The target is a beta-lactamase domain protein from Halobacteria.

Target sequence: MRIPWNIESHLREEQVGTEVADGVYQLCSTMTNMYLIEGDDGLTLVDAGLPAHMDLLQAGLERIEADISDINAVILTHIDPDHIGLAEPLRKEGIPVWVHEDGEEVALEGLGKPPIGFFLLMWRPAFVRFIRALMKDGMGDEEPIAEVNTFTEGQVLDVPGQPEVIHTPGHREGHCSFWLPDSRILFAGDALITLDIMSGKAVDPEPVRGGDLFNFNKEQQEDSARKLATLGQVSLLPGHVDPWRGDLGELYSPAD

Starting minibinder sequence: MSEEEKEELEDIIDFVSKYLKYFKKYNNVKRYEIKYDDKEVKVKLEFYNLKNPDGYYVFTFTVPLKGRSVEEVEVDFAKKLSEALAEYLKLQ

Modelled complex:
Amino acid sequence: MRIPWNIESHLREEQVGTEVADGVYQLCSTMTNMYLIEGDDGLTLVDAGLPAHMDLLQAGLERIEADISDINAVILTHIDPDHIGLAEPLRKEGIPVWVHEDGEEVALEGLGKPPIGFFLLMWRPAFVRFIRALMKDGMGDEEPIAEVNTFTEGQVLDVPGQPEVIHTPGHREGHCSFWLPDSRILFAGDALITLDIMSGKAVDPEPVRGGDLFNFNKEQQEDSARKLATLGQVSLLPGHVDPWRGDLGELYSPAD
Amino acid sequence: MSEEEKEELEDIIDFVSKYLKYFKKYNNVKRYEIKYDDKEVKVKLEFYNLKNPDGYYVFTFTVPLKGRSVEEVEVDFAKKLSEALAEYLKLQ
Repeated sequence: MRIPWNIESHLREEQVGTEVADGVYQLCSTMTNMYLIEGDDGLTLVDAGLPAHMDLLQAGLERIEADISDINAVILTHIDPDHIGLAEPLRKEGIPVWVHEDGEEVALEGLGKPPIGFFLLMWRPAFVRFIRALMKDGMGDEEPIAEVNTFTEGQVLDVPGQPEVIHTPGHREGHCSFWLPDSRILFAGDALITLDIMSGKAVDPEPVRGGDLFNFNKEQQEDSARKLATLGQVSLLPGHVDPWRGDLGELYSPAD
Repeated sequence: MSEEEKEELEDIIDFVSKYLKYFKKYNNVKRYEIKYDDKEVKVKLEFYNLKNPDGYYVFTFTVPLKGRSVEEVEVDFAKKLSEALAEYLKLQ
């Protein structure tokens, strides 16, 4: 029998190609999101989850009457183990993988060392639930990405959906969010998530907690959140758990 | 053990094994051993001594199972592992 750890846990209901915005579909097995953006000539995959999520991707594609060959690009918000799991497998299928130029070295050489807090604080119940979910889905078994393409701040990518790159460092140096201005859809990655990773509770969009124990630069995180807040009203699609809709300017003052 | 208790133990050992594999990848671990029965999980860790490559540091800890949920056992495991890491870092 399982303890009912779902009550205040990071785990959310599975999403298998759930349309969360016009032409945008969420894929989520436990707590980590991938998104499919439907464009005129195919699909763009935002983030690549964990190694076990290939079945989730296939099921989501089937639900929207597509297959892997319809994916024209993988665009990564950042290079963490839970966001790159399918990147190399998909690249081997001929699909180009895109990262921010500051994430290129980590992507090509393999994942860097986790923040020290990861191993020193992970005994808290909420963290154990978090790590258990990631381990179940293959965290640590991801393949290095043999080849990547790079993007930079302000670039509008020539891939389905034409996402605009917003450099949002802090959680990681190469972290980016993707913006669809016409529809006001923000793929926030881990710059803003709807999960308090310390407690496992759902929250309004916030930077990944834990400060310098989980993040590379807390001041950059806060600056990036304020940068995204200037977008105002958005449909926010985070790297972890629930989509959110609202005015980011009301959550974050530029002076804060 | 009941069938439910066997499944819970399998879940615990799966978590411990995957976590130690990941832990070893990023911490100076030479090797580790997991031994268990219906009463406890015992972990032995060997860390490289970076100042003397012929030596290493050994840490052993035990996580009791009786009267505890899967989560309580996993939390206790993670805590004891973090304590071992903290002690190792003081020695480096």

All the structures and binding effects described here are predicted by computation, and none has been measured in a laboratory.

Is a design carrying Y19->F and K79->V predicted to improve on the starting binder?

Prediction: No, it is a step backward. On the binder's first helix, Y19 lies against the target's M122, I131 and M135. Phenylalanine keeps these contacts and adds the target's F119. On the second helix, V79 meets the target's W123 as lysine does, but the binder's neighbouring A78 loses touch with it. The missing hydroxyl or the shorter, branched valine could be responsible. The starting binder remains the working design.

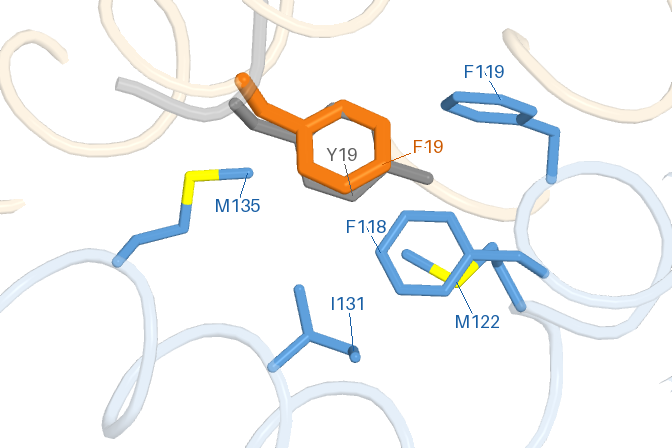
Y19->F beside target F119, M122, I131 and M135, with the old side chain in gray, the new one in orange and target residues in blue. Throughout, dashed lines are the polar contacts of just the one model drawn; the text counts only contacts that most of the models share.

With L89->R, would the binder be expected to hold the target more firmly?

Prediction: No, about as firmly as before. L89, near the end of the binder's second helix, rests on the target's I116, whereas arginine only grazes I116 and L120. This hydrophobic contact seems to contribute little. The mutation is not kept.

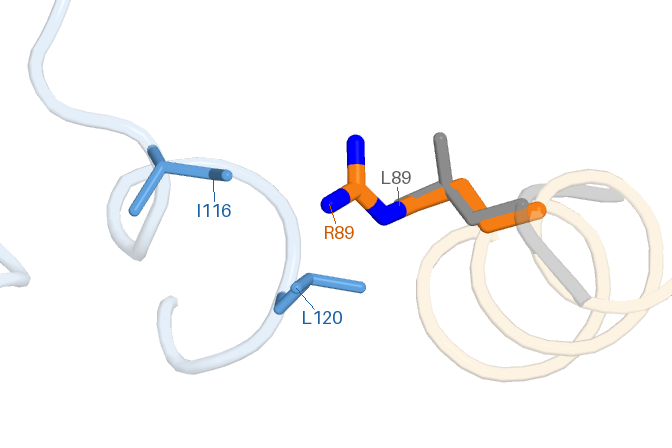
L89->R with target I116 and L120.

How does a design with F23->L and E74->K compare with the working design?

Prediction: It probably underperforms. The binder's L23 still touches the target's F119, though with a smaller side chain than phenylalanine. On the second helix, E74 forms a salt bridge with the target's R132, and lysine puts a positive charge there instead. The binder's D14 picks up a bridge to R132, but its K18 also comes close to that arginine. Repulsion is a plausible cause, although the lost aromatic ring may matter too. Both mutations are dropped.

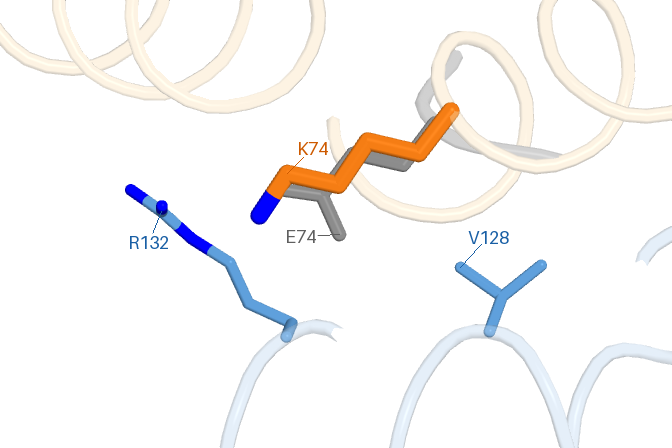
E74->K with target V128 and R132.

What is the verdict on E4->W with E8->Y?

Prediction: Neutral, with binding essentially unchanged. Both positions lie early in the binder's first helix, where E4 has no lasting contact with the target and E8 only brushes the target's R2. Neither aromatic replacement finds a stable partner, so the added surface apparently goes unused. The working design stands.

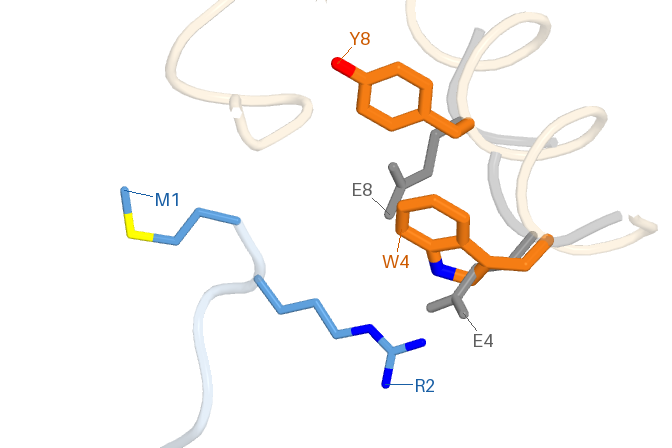
E4->W and E8->Y with target M1 and R2.

What is the predicted effect of E4->K and K25->R on binding?

Prediction: None. Binder position 4 stays clear of the target. At the far end of the first helix, K25 hydrogen-bonds to the backbone of the target's G140. Arginine preserves this bond, leans on the target's L111 and forms a salt bridge with its E142. These additions bring no clear gain, perhaps because water competes well for exposed charges. Neither mutation is retained.

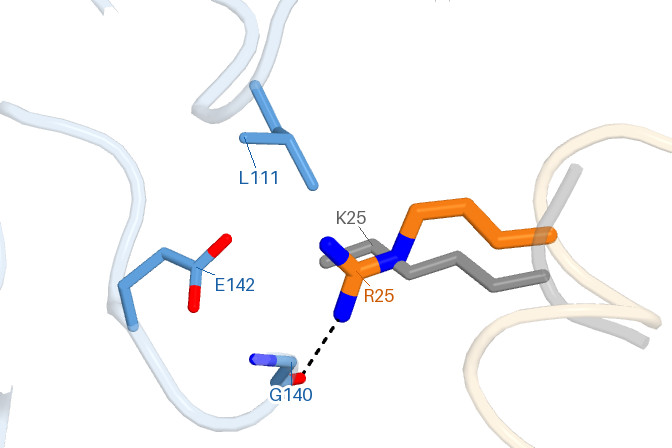
K25->R with target L111, G140 and E142.

What binding outcome is expected from F23->I with N27->S?

Prediction: Likely impaired relative to the working design. The binder's F23 and its loop residue N27 both touch the target's F119. Isoleucine maintains contact, but serine does not, and the binder's Y22 slips off the target's F118 and M135. Poorer coverage of F119 may explain the decline, though the two mutations cannot be separated. Both are set aside.

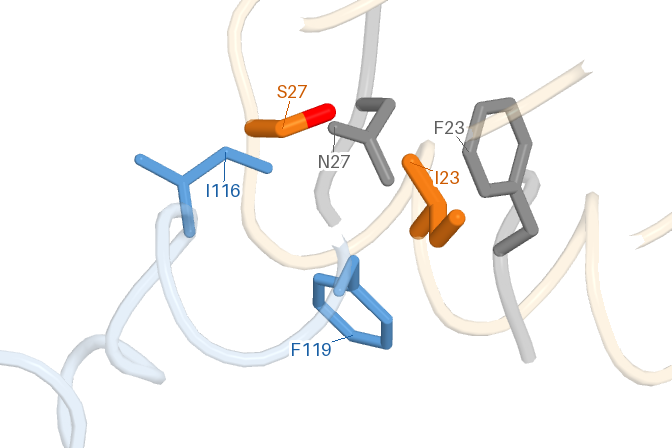
F23->I and N27->S with target I116 and F119.

Is Y19->E predicted to be an improvement on the working design?

Prediction: No, it is a large step backward. Where the binder's tyrosine spans the target's M122, I131 and M135, glutamate reaches only M122. This mutation is made alone, so position 19 clearly matters in the model. The likely reason is that a broad ring suits this hydrophobic patch, while a carboxylate covers less of it and is costly to take out of water. Y19 stays.

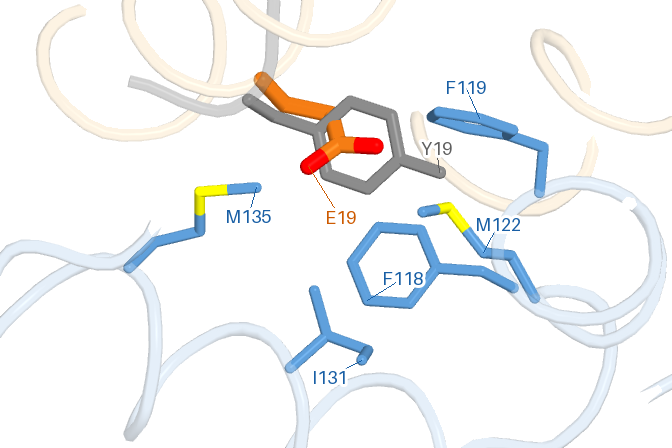
Y19->E with target F118, F119, M122, I131 and M135.

Would Y22->L together with Y26->M give a firmer predicted hold on the target?

Prediction: No, about as firm as before. On the binder's first helix, Y22 spreads across the target's P114, F118, F119, M135, M139 and G140, while leucine merely skims L111, M139 and G140. A turn further along, M26 keeps the tyrosine's contacts with target P114 and F119 and trades K113 for L111. The binder's F15 also gains the target's M135. The contacts do not fully explain why losing so much at position 22 is tolerated. The working design is unchanged.

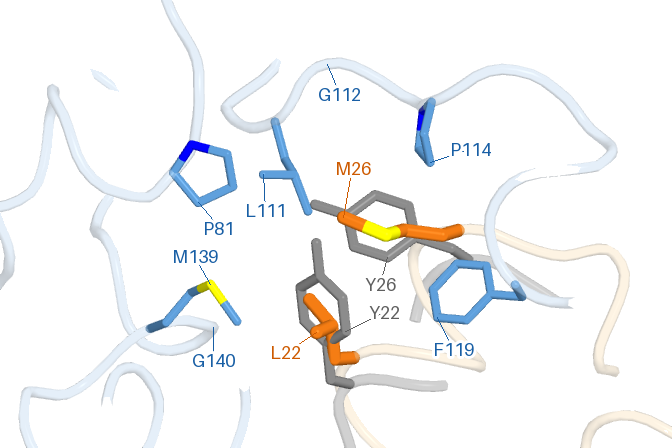
Y22->L and Y26->M with target L111, P114, F119, M139 and G140.

How does the binder fare with Y22->D and V75->E?

Prediction: It probably underperforms by a wide margin. The model cannot place this binder reliably on the target, so there are no new contacts to interpret. In the working design, Y22 covers a largely nonpolar part of the target, and V75 on the second helix sits against the target's P125 and V128. A negative charge could be unwelcome at either site or both. The pair is discarded.

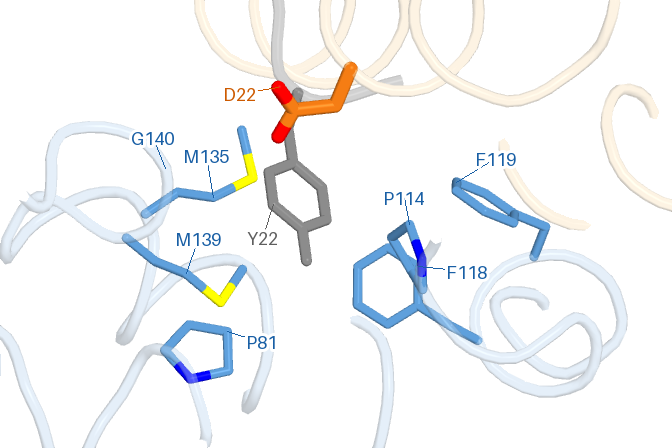
Y22->D with target P114, F118, F119, M135 and M139.

What is the verdict on Y26->S?

Prediction: Neutral, with about the same binding. The binder's Y26 lies along the target's K113, P114 and F119. Serine gives up K113 but still touches the other two, and it hydrogen-bonds to the backbone of P114. As the methionine design also suggests, this position does not seem to need a ring. With no gain, Y26 remains.

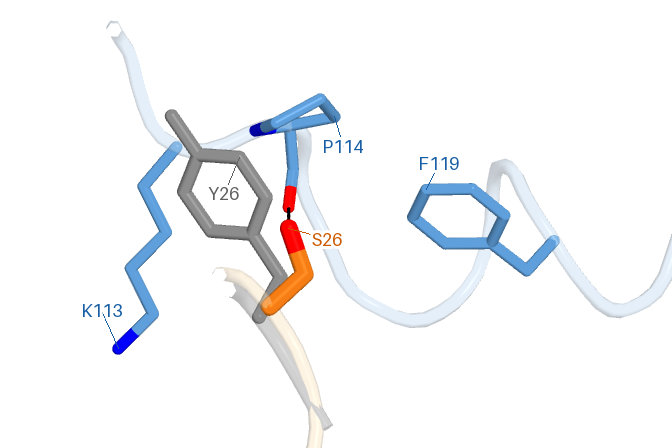
Y26->S with target K113, P114 and F119, the old binder overlaid on the new pose.

What does A78->G do to predicted binding?

Prediction: Improvement. A78, midway along the binder's second helix, presses on the target's W123, whereas glycine makes only glancing contact with M122 and W123. The gains appear elsewhere: the binder's Y19 now touches the target's F118 and hydrogen-bonds to its backbone, and the binder's S82 bonds to the backbone of target F119. Glycine usually costs a helix some stability, but removing the methyl group may let the two proteins settle closer. This becomes the working design.

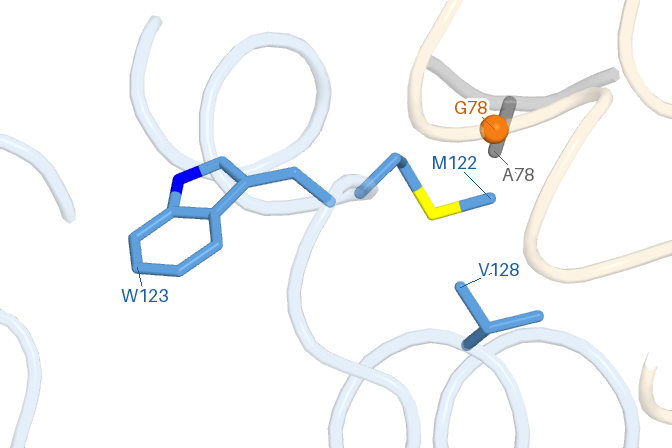
A78->G with target M122, W123 and V128.

What outcome is expected when E71->D and E74->T are added?

Prediction: Likely improved relative to the working design. On the binder's second helix, E71 forms a salt bridge with the target's R129, and E74 with its R132. The shorter D71 bridges both arginines, while T74 touches and hydrogen-bonds to R132. The binder's S82 also meets the target's M122 and moves its backbone hydrogen bond from target F119 to W123. The compact pair may fit the arginines better, though neither mutation can take the credit alone. Both join G78 in the working design.

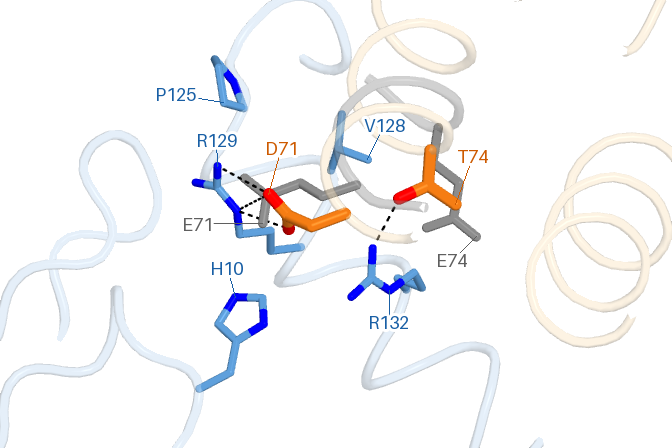
E71->D and E74->T with target P125, V128, R129 and R132.

Is L89->I predicted to improve on this working design?

Prediction: No, they are roughly equal. The binder's L89 now rests on the target's L120, and isoleucine reaches both L120 and I116. Together with the earlier arginine result, this suggests a tolerant position at the edge of the interface. Leucine is kept.

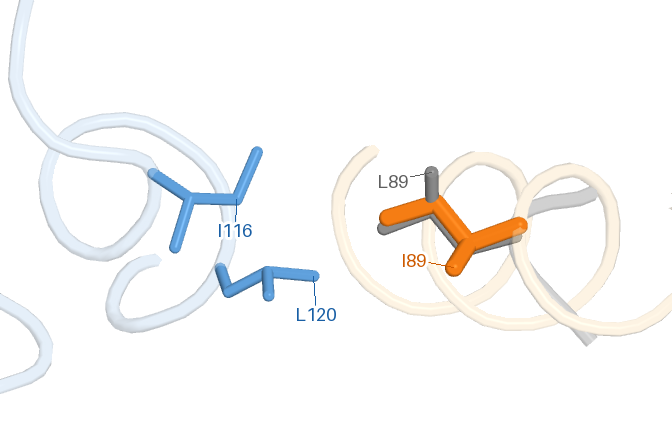
L89->I with target I116 and L120.

With D71->E and S82->D, would the modelled binder grip the target more firmly?

Prediction: No, far less firmly. The binder's E71 keeps the salt bridge to the target's R129 but loses the one to R132. The binder's S82 nestles against target L120 and M122 and bonds to the backbone of W123, while aspartate retains only L120. The binder's Y19 also loses its bond to target F118. A charge may fit poorly in the close space around position 82, but reversing the change at 71 could contribute too. Neither mutation is adopted.

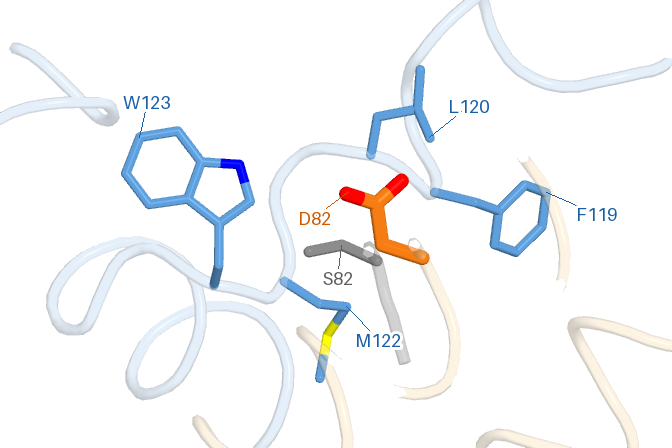
S82->D with target F119, L120, M122 and W123.

How does a design with G78->A and A86->S measure up to the working design?

Prediction: It probably underperforms. The binder's restored A78 presses on the target's M122 and W123, while position 86 only grazes target L120 as either residue. Hydrogen bonds disappear between binder Y19 and the backbone of target F118, and between the backbones of binder K79 and target M122. This fits the idea that the methyl group holds the proteins apart, although S86 is not tested separately. G78 and A86 stay.

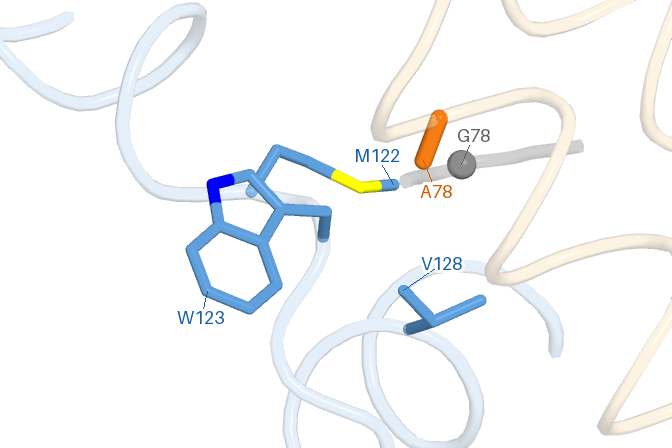
G78->A with target M122, W123 and V128.

What is the verdict on D71->Y?

Prediction: Strongly unfavourable, with much weaker binding. The binder's D71 forms salt bridges with the target's R129 and R132. Tyrosine touches and hydrogen-bonds to R129 but makes neither bridge, and the binder's T74 loses its hydrogen bond to R132. A bulky neutral ring appears to be a poor substitute for a negative charge beside these arginines. D71 is retained.

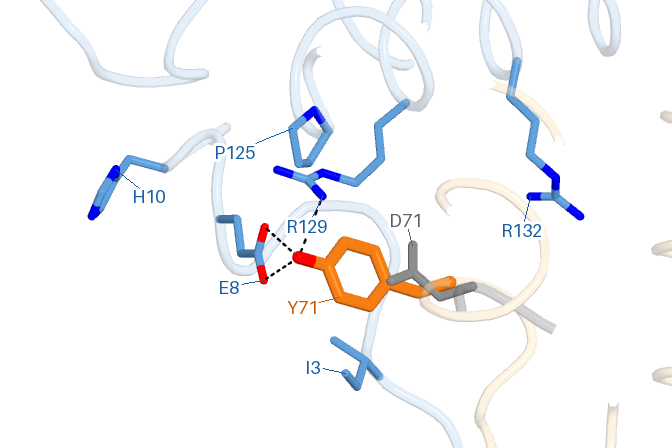
D71->Y with target P125, R129 and R132.

What is the predicted binding consequence of Y19->V with F23->Q?

Prediction: Decline, and a steep one. The binder's V19 still touches the target's M122 and M135, but loses F118, F119, I131 and the backbone hydrogen bond. The binder's Q23 stays against target F119, offering a polar amide in place of a ring. Hydrogen bonds from binder T74 and S82 vanish as well. Losing both aromatic side chains probably leaves the hydrophobic patch poorly covered, though their shares are unknown. Both mutations are dropped.

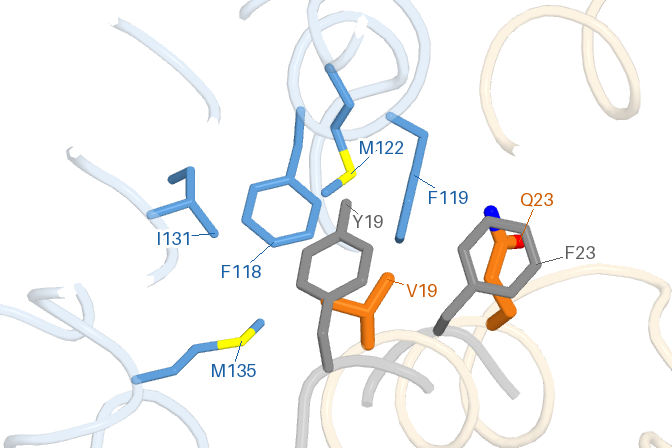
Y19->V and F23->Q with target F118, F119, M122, I131 and M135.

The best design overall carries E71->D, E74->T and A78->G. It is predicted to bind far better than the starting binder, and its interface is modelled with confidence.

Final sequence: MSEEEKEELEDIIDFVSKYLKYFKKYNNVKRYEIKYDDKEVKVKLEFYNLKNPDGYYVFTFTVPLKGRSVDEVTVDFGKKLSEALAEYLKLQ

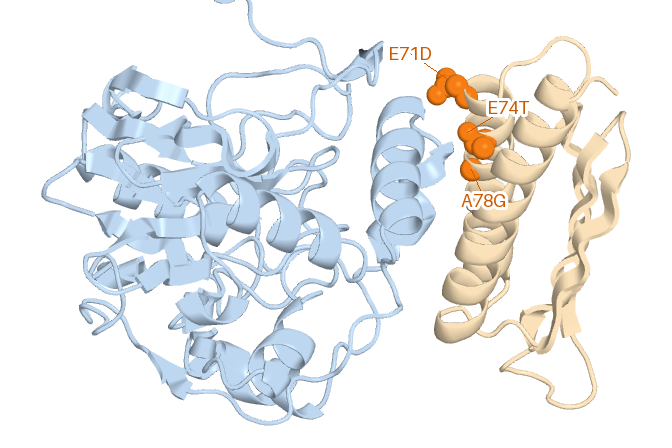
The final complex, with the target in pale blue, the binder in pale orange and the side chains that differ from the start as orange spheres.

For this target, the predictions favour aromatic cover over the hydrophobic patch formed by its F118, F119, M122, I131 and M135. The binder's Y19 is central, supplying both a broad ring and a hydrogen bond to the target backbone. Every design that replaces the binder's F23 also fares worse, though always with a second mutation present. Binder F15 and Y22 extend the coverage, and V75 and L85 add nonpolar contacts from the second helix.

Along that helix, the predictions favour a short acid at binder position 71, paired with threonine at 74, facing the target's R129 and R132. Near the target's M122 and W123, they favour glycine at binder position 78 and a small, uncharged hydrogen-bonding residue such as serine at 82.

They argue against an acid at binder position 19 and tyrosine at 71. Paired mutations also caution against acids at 22, 75 and 82, lysine at 74 and a return to alanine at 78. Binder positions 4, 8, 25, 26 and 89 accept the substitutions tried without clear gain or loss, so extra contacts at the margins appear to matter less than a close fit at the centre.